# Editing a minibinder against YcnE, one side chain at a time

The starting design is a 65-residue minibinder with two helices joined by a loop, and it sits against a patch of helix and strand on the putative monooxygenase YcnE. Every structure described here, and every gain, loss or tie in binding, is computed rather than measured.

Target sequence: MTLIIVATIDAQAQHIDAVRAALEAVVPPSRAESACLRYELHLDNKIPTRFIMLEEWTDKAGHTAHEATPHFKTLVSAVGDKVVKIDIAELSKLK

Starting binder: VPAADAGLPPAERRRRAEERMRRLQRMMRRLLANVAEDGGRMNGFARIYREILLDQMRATRRELQ

Predicted starting complex, target first:
Amino acid sequence: MTLIIVATIDAQAQHIDAVRAALEAVVPPSRAESACLRYELHLDNKIPTRFIMLEEWTDKAGHTAHEATPHFKTLVSAVGDKVVKIDIAELSKLK
Amino acid sequence: VPAADAGLPPAERRRRAEERMRRLQRMMRRLLANVAEDGGRMNGFARIYREILLDQMRATRRELQ
């Protein structure tokens, strides 16, 4: 059974461009991970500071491995002081 | 000791390490405030960011000894 991740990233207003660049940069190496089935960056159409990453992983262990990668740690280091909040929902696909 | 600091006088290296420690402490306080506003739950992003900050604080503390 796959694991679905919905990550909501709320950037500080003065840091939107830097947060976007860091999020864009993490996409290709994340998609290259063998457990990654889906990794798609979105911008909220009404809230210009809000980004959403839609992710699908073969299992929880795959997502845990993703959080241990150099590219994930680079992302965290780049945006950690530039976001208001990051919310992570872990979901099971029902239909 | 960061390579950029290696050639600096001892007093300057100490001042830079003290400034870096203050910045890291502010970043840690902000991280923990955000976690508290989210009901105290620390997601994977927050855990890894905390680890990164703690590693940098430990390295900076060694410079200040």
């Amino acid at each position: 059974m796959t694991l679905i991740i919905v990550a909501t990233i709320d950037a500080q207003a003065q840091h939107i461009d830097a947060v976007r660049a860091a999020l864009e940069a993490v996409v290709p190496p994340s998609r290259a991970e063998s457990a990654c089935l889906r990794y798609e960056l979105h911008l909220d159409n009404k809230i210009p500071t809000r980004f959403i990453m839609l992710e699908e992983w073969t299992d929880k262990a795959g997502h845990t491995a993703h959080e241990a990668t150099p590219h994930f740690k680079t992302l965290v280091s780049a945006v950690g002081d530039k976001v208001v909040k990051i919310d992570i929902a872990e979901l099971s696909k029902l239909k | 000791v960061p390579a950029a600091d290696a050639g600096l006088p001892p007093a300057e290296r100490r001042r830079r390490a003290e400034e870096r420690m203050r910045r890291l402490q502010r970043m840690m306080r902000r991280l923990l405030a955000n976690v508290a506003e989210d009901g105290g739950r620390m997601n994977g992003f927050a855990r890894i960011y905390r680890e990164i900050l703690l590693d940098q604080m430990r390295a900076t503390r060694r410079e200040l000894q």

The binder's first helix makes mostly polar contacts. Its Arg30 and Asn34 hydrogen-bond to the backbone of target Val83 and Val84, respectively, and its Met27 rests on target Asp81. Binder Asp38 forms a salt bridge with target Lys85, though it also lies near the like charge of target Asp87. In the binder's loop, Asn43 hydrogen-bonds to the backbone of target Ile86 and leans on target Ile88.

The second helix is greasier. Binder Phe45, Ile48, Tyr49 and Ile52 gather around target Val76, while binder Arg47 pairs with target Glu67. Each round makes one edit to the running best, which at first is this design.

## Round 1: Tyr49→Leu

If Tyr49→Leu is applied to the binder, predicted binding goes up. On the second helix, tyrosine lies against target Val76 and Gly80 and hydrogen-bonds to the backbone of target Asp81. Leucine keeps the packing and gives up the hydrogen bond. Elsewhere, binder Asn34 gains contact with target Lys85, and binder Phe45 loses contact with target Gly80.

A compact hydrophobic side chain may let the binder settle more comfortably, outweighing the lost bond. Leu49 is carried forward.

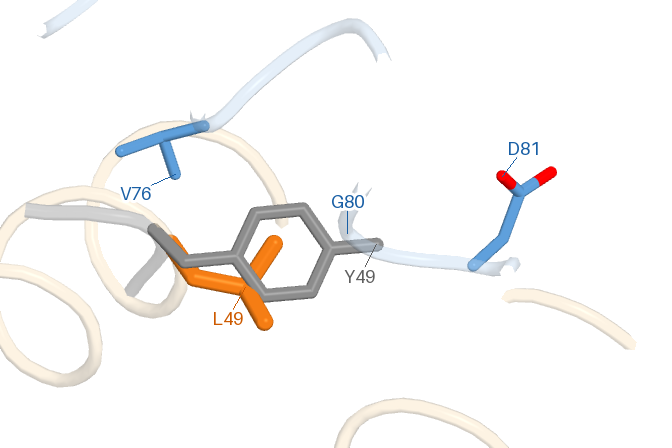
Tyr49→Leu, with the old side chain in gray, the new one in orange, and target Val76, Gly80 and Asp81 in blue. These views use one predicted model apiece and draw its polar contacts as dashes; the text goes by what most predictions agree on, which may be fewer bonds.

## Round 2: Arg30→Leu

After Arg30→Leu, modelled binding deteriorates sharply. In the running best, this first-helix arginine only brushes target Gln12, Gly80, Asp81, Val83 and Val84. With leucine, the binder cannot be placed reliably on the target.

Such light contacts do not explain so large a loss. One possibility is that a long, positive side chain suits the acidic Asp81 and the nearby backbone oxygens, to which leucine offers nothing. Arg30 stays.

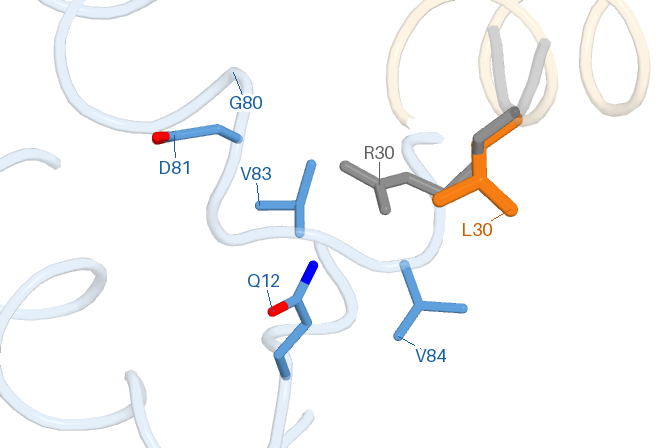
Arg30→Leu beside target Gln12, Gly80, Asp81, Val83 and Val84.

## Round 3: Gly44→Arg

With Gly44→Arg, the binder is predicted to bind far less avidly. The glycine sits at the start of the second helix, grazing target Glu67 and Phe72, and the arginine variant has no dependable docked position.

An arginine near a glutamate can look attractive, but it needs room. Glycine has no side chain and probably allows a close approach that arginine obstructs. The edit is dropped.

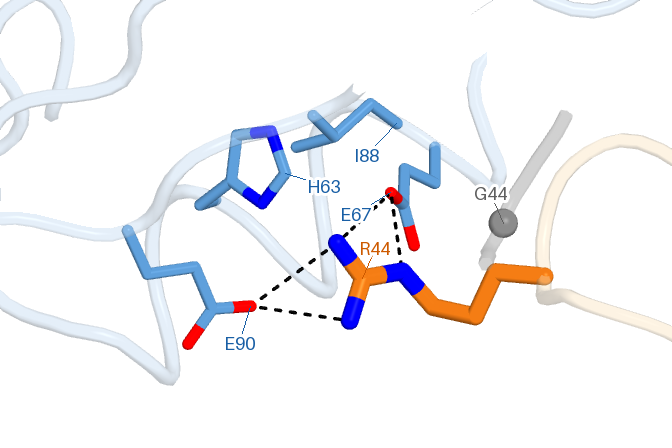
Gly44→Arg with target His63, Glu67, Ile88 and Glu90.

## Round 4: Phe45→Met

Given Phe45→Met, computed binding drops steeply. The phenylalanine reaches from the second helix to target Val76, Val79 and Ile86, spanning the target's helix and strand. With methionine, no convincing complex emerges.

Both side chains are hydrophobic, so shape is the likely difference: a flexible chain may be a poor substitute for a broad, rigid ring. The running best keeps Phe45.

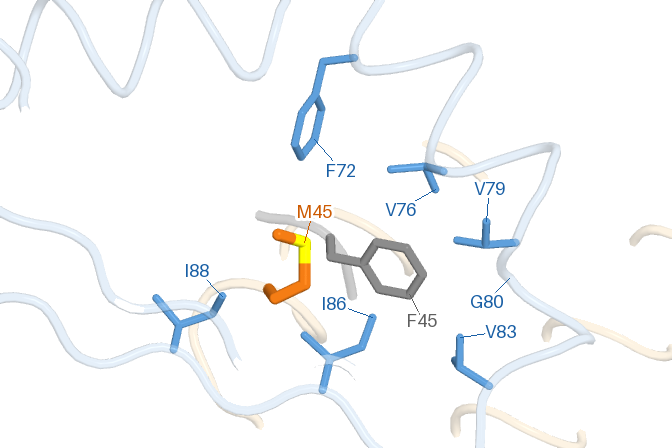
Phe45→Met among target residues including Phe72, Val76, Val79 and Ile86.

## Round 5: Ile48→Val

Following Ile48→Val, the complex is predicted to be more stable. Isoleucine on the binder's second helix touches target Phe72, Lys73 and Val76, and valine touches the same residues.

The contacts alone do not account for the gain. Valine keeps the branched, hydrophobic character with one carbon fewer, which may fit more easily against the target helix. Val48 joins Leu49 in the running best.

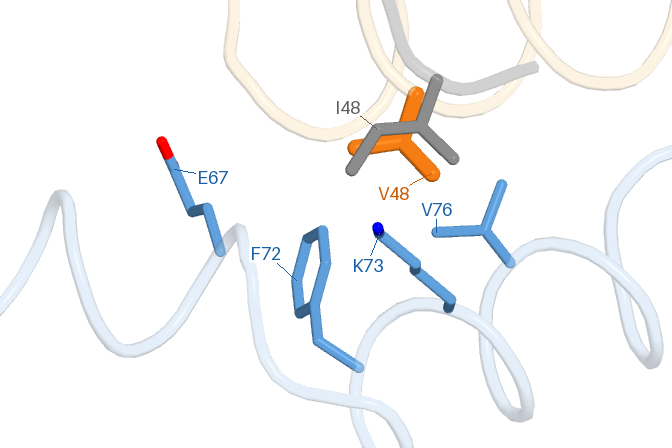
Ile48→Val with target Glu67, Phe72, Lys73 and Val76.

## Round 6: Met27→Arg

If you make Met27→Arg in this binder, expected binding goes down. Methionine on the first helix lies across target Gly80 and Asp81. Arginine still touches Asp81 but loses Gly80, and no salt bridge appears.

Putting opposite charges close together does not ensure that they pair. Here the edit seems to give up useful packing for little in return, and Met27 is retained.

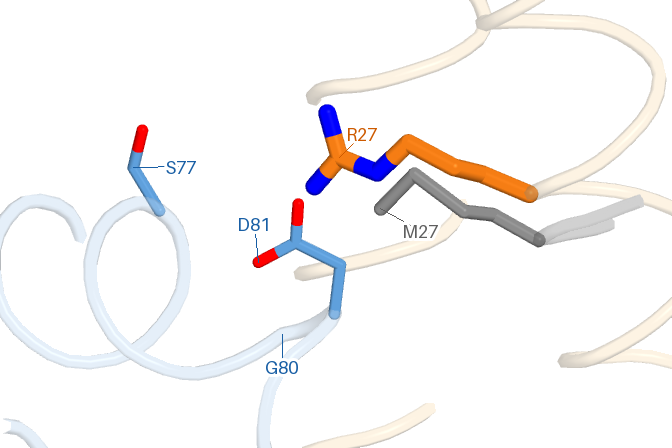
Met27→Arg near target Ser77, Gly80 and Asp81.

## Round 7: Phe45→Met

If Phe45→Met is applied now that the binder carries Val48, predicted binding falls a long way. In this running best, the ring nestles against target Val76, Val79, Val83 and Ile86. Methionine again leaves the binder's placement uncertain.

Trimming the neighboring position 48 has not made this swap tolerable, which supports the idea that the ring's shape matters. The edit is discarded.

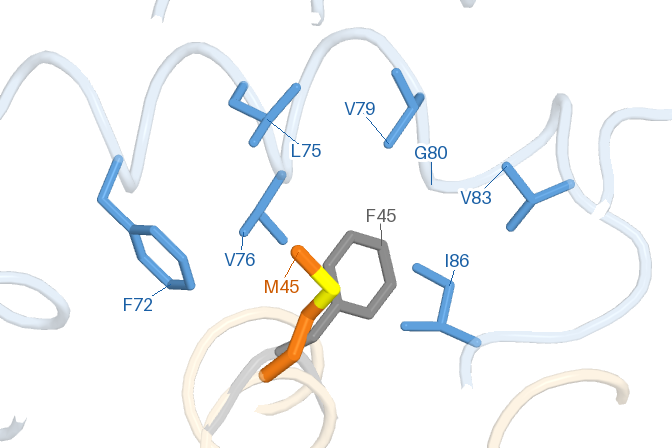
Phe45→Met with target residues including Val76, Val79, Val83 and Ile86.

## Round 8: Leu54→Met

After Leu54→Met, modelled binding remains comparable. Position 54 is on the binder's second helix, but neither side chain makes lasting contact with the target.

Exchanging similar hydrophobic residues outside the interface presumably changes little that the target can feel. With nothing gained, Leu54 stays.

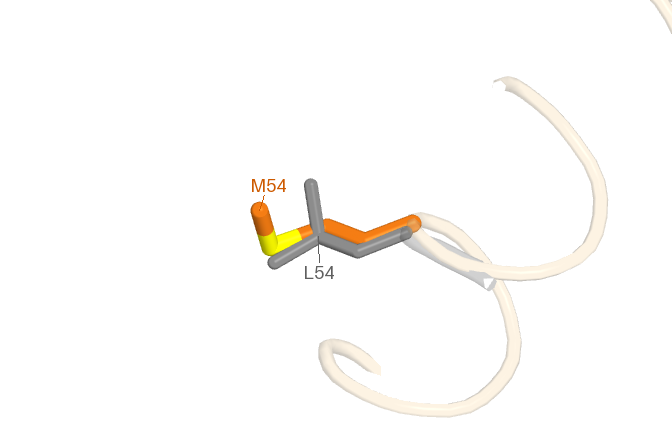
Leu54→Met, with no target residue close enough to be drawn.

## Round 9: Phe45→Tyr

With Phe45→Tyr, the binder is expected to bind more avidly. Phenylalanine contacts target Val76, Val79, Val83 and Ile86. Tyrosine holds on to Val76 and Ile86, so it still spans helix and strand, but it no longer packs against Val79 or Val83.

Set beside the methionine results, this suggests that the site prefers an aromatic ring. Why tyrosine beats phenylalanine is unclear, since its hydroxyl shows no hydrogen bond to the target. Tyr45 is carried forward with Val48 and Leu49.

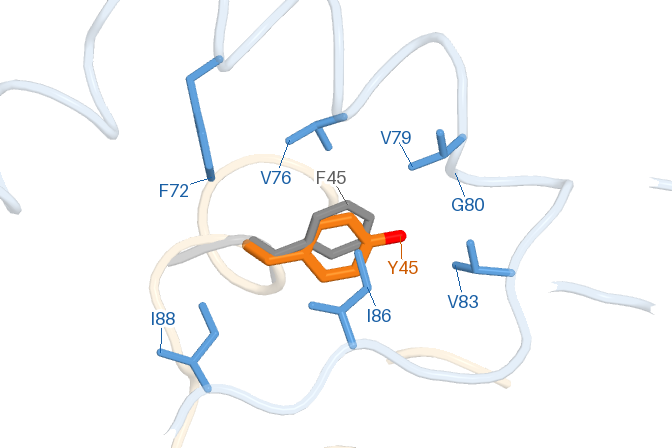
Phe45→Tyr among target residues including Val76, Val79, Val83 and Ile86.

## Round 10: Val48→Arg

Following Val48→Arg, the modelled complex is far less stable. Valine sits against target Phe72, Lys73 and Val76, whereas the arginine variant finds no well-defined way to dock.

Arginine would bring bulk and charge to a largely hydrophobic spot, next to the positive Lys73. Together with round 5, this points to a preference for a small nonpolar side chain. Val48 remains.

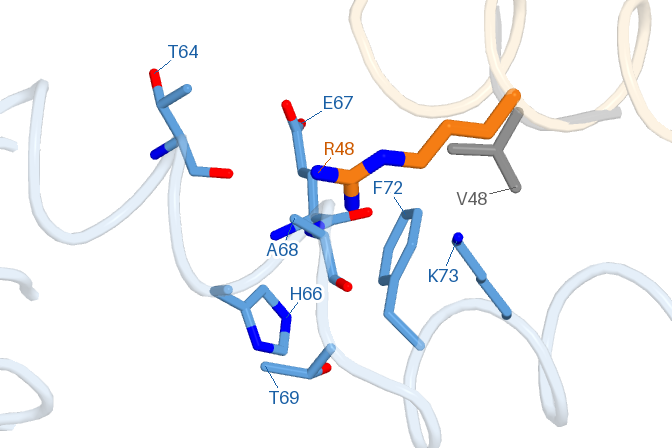
Val48→Arg laid onto the earlier design's pose, with target residues including Glu67, Phe72 and Lys73.

## Round 11: Glu18→Gln

If you make Glu18→Gln, predicted binding stays put. This position on the binder's first helix has no persistent contact with the target before or after.

The edit removes a negative charge while roughly preserving shape, and that charge appears to matter little for the interaction. The running best is unchanged.

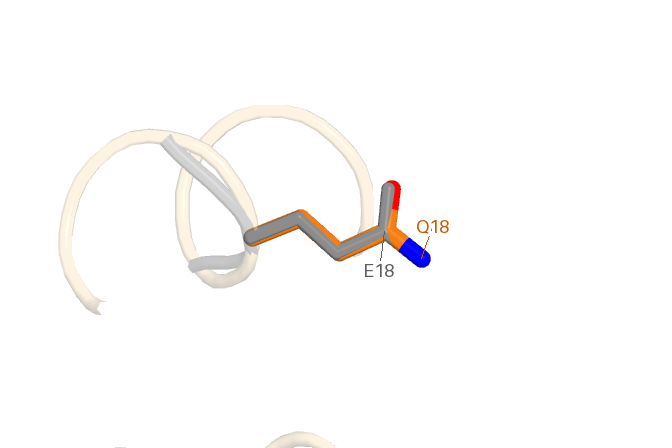
Glu18→Gln, with no target residue near enough to show.

## Round 12: Gly44→Arg

If Gly44→Arg is applied with Tyr45 and Val48 in place, computed binding goes down sharply. The binder's glycine lightly touches target Glu67, Phe72 and Ile88, and arginine once more yields no trustworthy arrangement of the two proteins.

The same result with different neighbors strengthens the inference that space is tight. A residue can matter for the room it leaves, even when its own contacts are faint. Gly44 is kept.

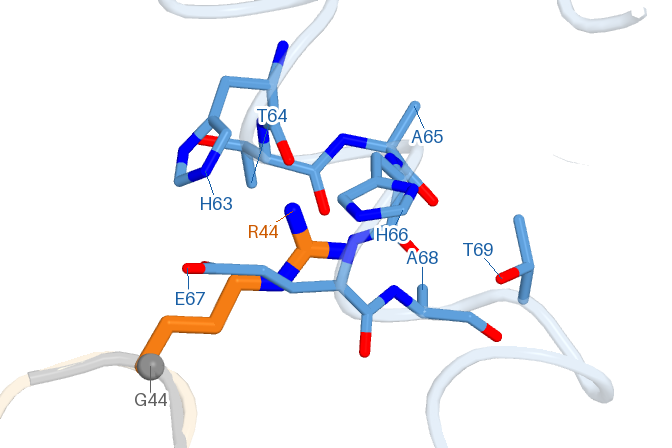
Gly44→Arg laid onto the earlier design's pose, with target residues His63 through Thr69.

## Round 13: Glu12→Thr

After Glu12→Thr, expected binding is much as it was. The position lies early in the binder's first helix, and neither residue engages the target steadily.

Threonine removes a charge and is generally less at home in a helix, but neither difference seems to affect the interface. The edit is not carried forward.

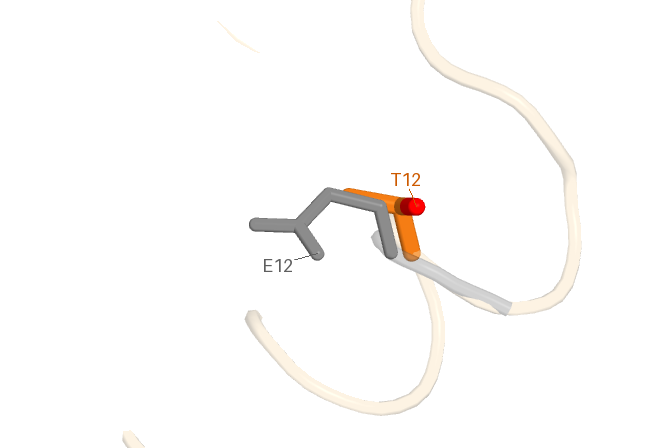
Glu12→Thr, with no target residue within drawing distance.

## Round 14: Arg62→Ala

With Arg62→Ala, the prediction is that the binder holds the target about as well as before. Near the end of the binder's second helix, the arginine has no regular partner on the target, and neither does alanine.

Compare round 2, where replacing an arginine at the interface is very costly in the model. The value of a charge apparently depends on where it sits. The running best keeps Arg62.

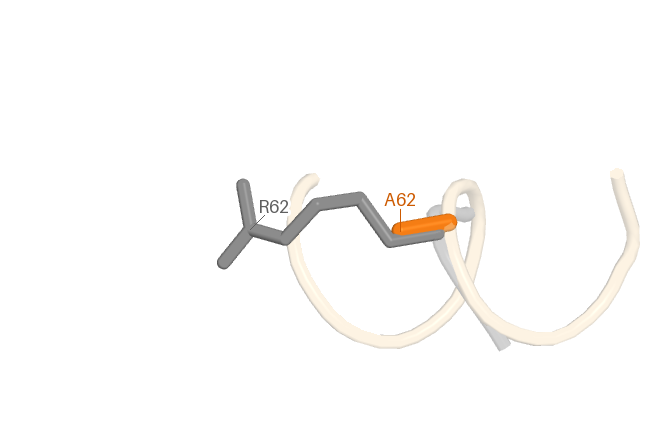
Arg62→Ala, with no target residue close enough to appear.

## Round 15: Met27→Arg

Given Met27→Arg in the binder that now carries Tyr45, predicted binding drops. As in round 6, methionine covers target Gly80 and Asp81, while arginine meets only Asp81.

A glycine leaves the target's backbone exposed, and methionine's flexible, nonpolar chain may lie against that surface better than a charged side chain does. Met27 stays.

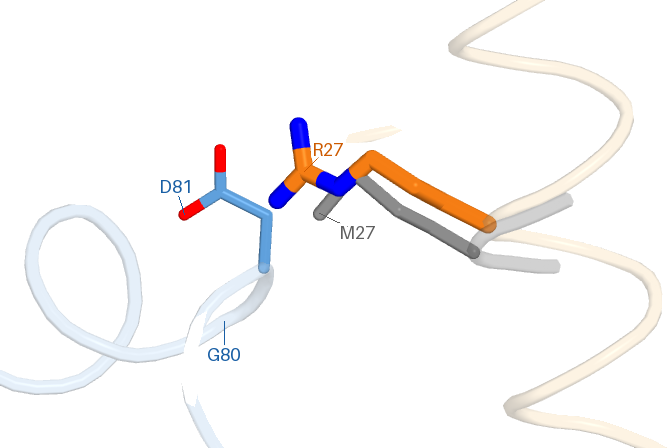
Met27→Arg beside target Gly80 and Asp81.

## Round 16: Asn34→Asp

Following Asn34→Asp, the complex is computed to be much less stable. Asparagine on the first helix hydrogen-bonds to the backbone of target Val84 and rests against target Lys85. Aspartate only skims Val84, and a salt bridge that the running best makes between binder Glu37 and target Lys85 disappears too.

The two side chains are nearly the same shape, but asparagine can donate a hydrogen bond and charged aspartate cannot. Losing that donor is a plausible cause, perhaps compounded by extra negative charge near binder Glu37 and Asp38. Asn34 is retained.

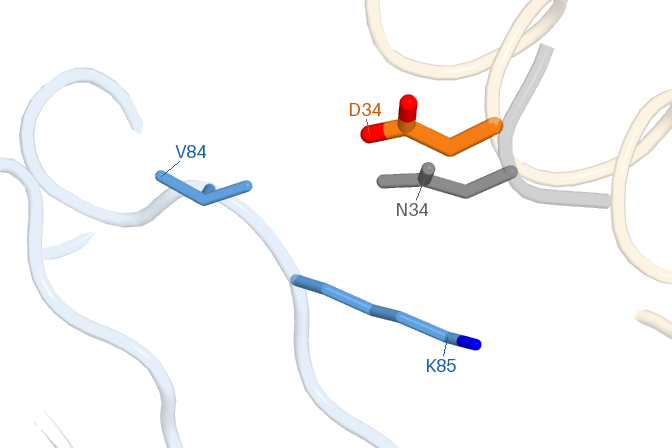
Asn34→Asp with target Val84 and Lys85.

## Round 17: Ile52→Met

If you make Ile52→Met, modelled binding stays about level. Isoleucine on the second helix contacts target Val76 and Ser77, and methionine keeps these while also reaching target Lys73. Meanwhile, binder Arg30 gains hydrogen bonds to the backbone of target Gly80 and Val83, plus a salt bridge with target Asp81.

The added contacts bring no clear predicted benefit, possibly because holding flexible side chains in place has its own cost. Ile52 stays.

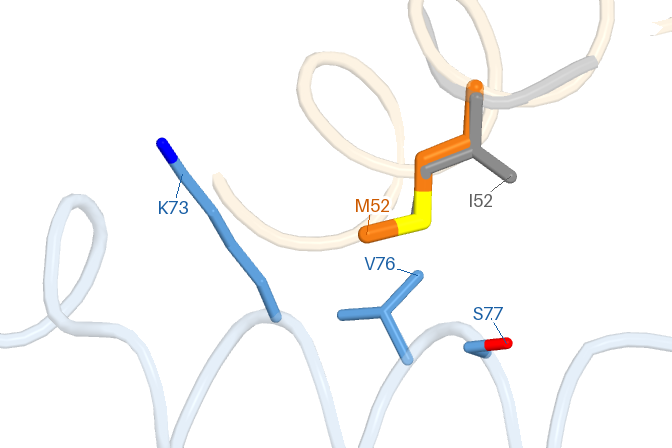
Ile52→Met with target Lys73, Val76 and Ser77.

## What YcnE wants from a binder

The best design overall is the one from round 9, which combines Tyr49→Leu, Ile48→Val and Phe45→Tyr. It is predicted to bind far better than the starting design, and its interface is modelled with confidence.

Final binder: VPAADAGLPPAERRRRAEERMRRLQRMMRRLLANVAEDGGRMNGYARVLREILLDQMRATRRELQ

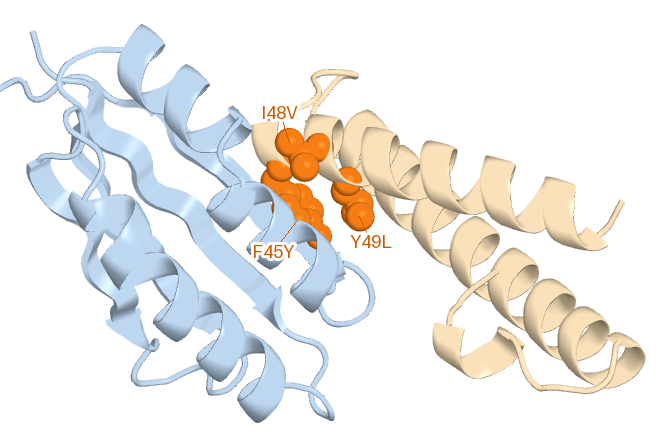
The whole final complex, with the target in pale blue, the binder in pale orange and the side chains that differ from the start as orange spheres.

The predictions favor a closely fitted hydrophobic cluster around target Val76. That means an aromatic ring at binder position 45, with tyrosine ahead of phenylalanine, a small valine at 48, and leucine over tyrosine at 49. Position 52 accepts isoleucine or methionine. On the binder's first helix, the predictions prefer methionine to arginine at 27 and arginine to leucine at 30.

Along the target's strand, they favor a neutral amide at binder position 34 that can bond to the backbone of target Val84. The final model also has binder Asn43 bonded to the backbone of target Ile86, binder Glu37 and Asp38 paired with target Lys85, and binder Arg47 paired with target Glu67, although no edit tests these binder residues directly.

The edits outside the interface, at binder positions 12, 18, 54 and 62, make little predicted difference. The changes that the predictions argue against most strongly are arginine in place of Gly44 or Val48, methionine in place of the ring at 45, leucine at 30 and aspartate at 34.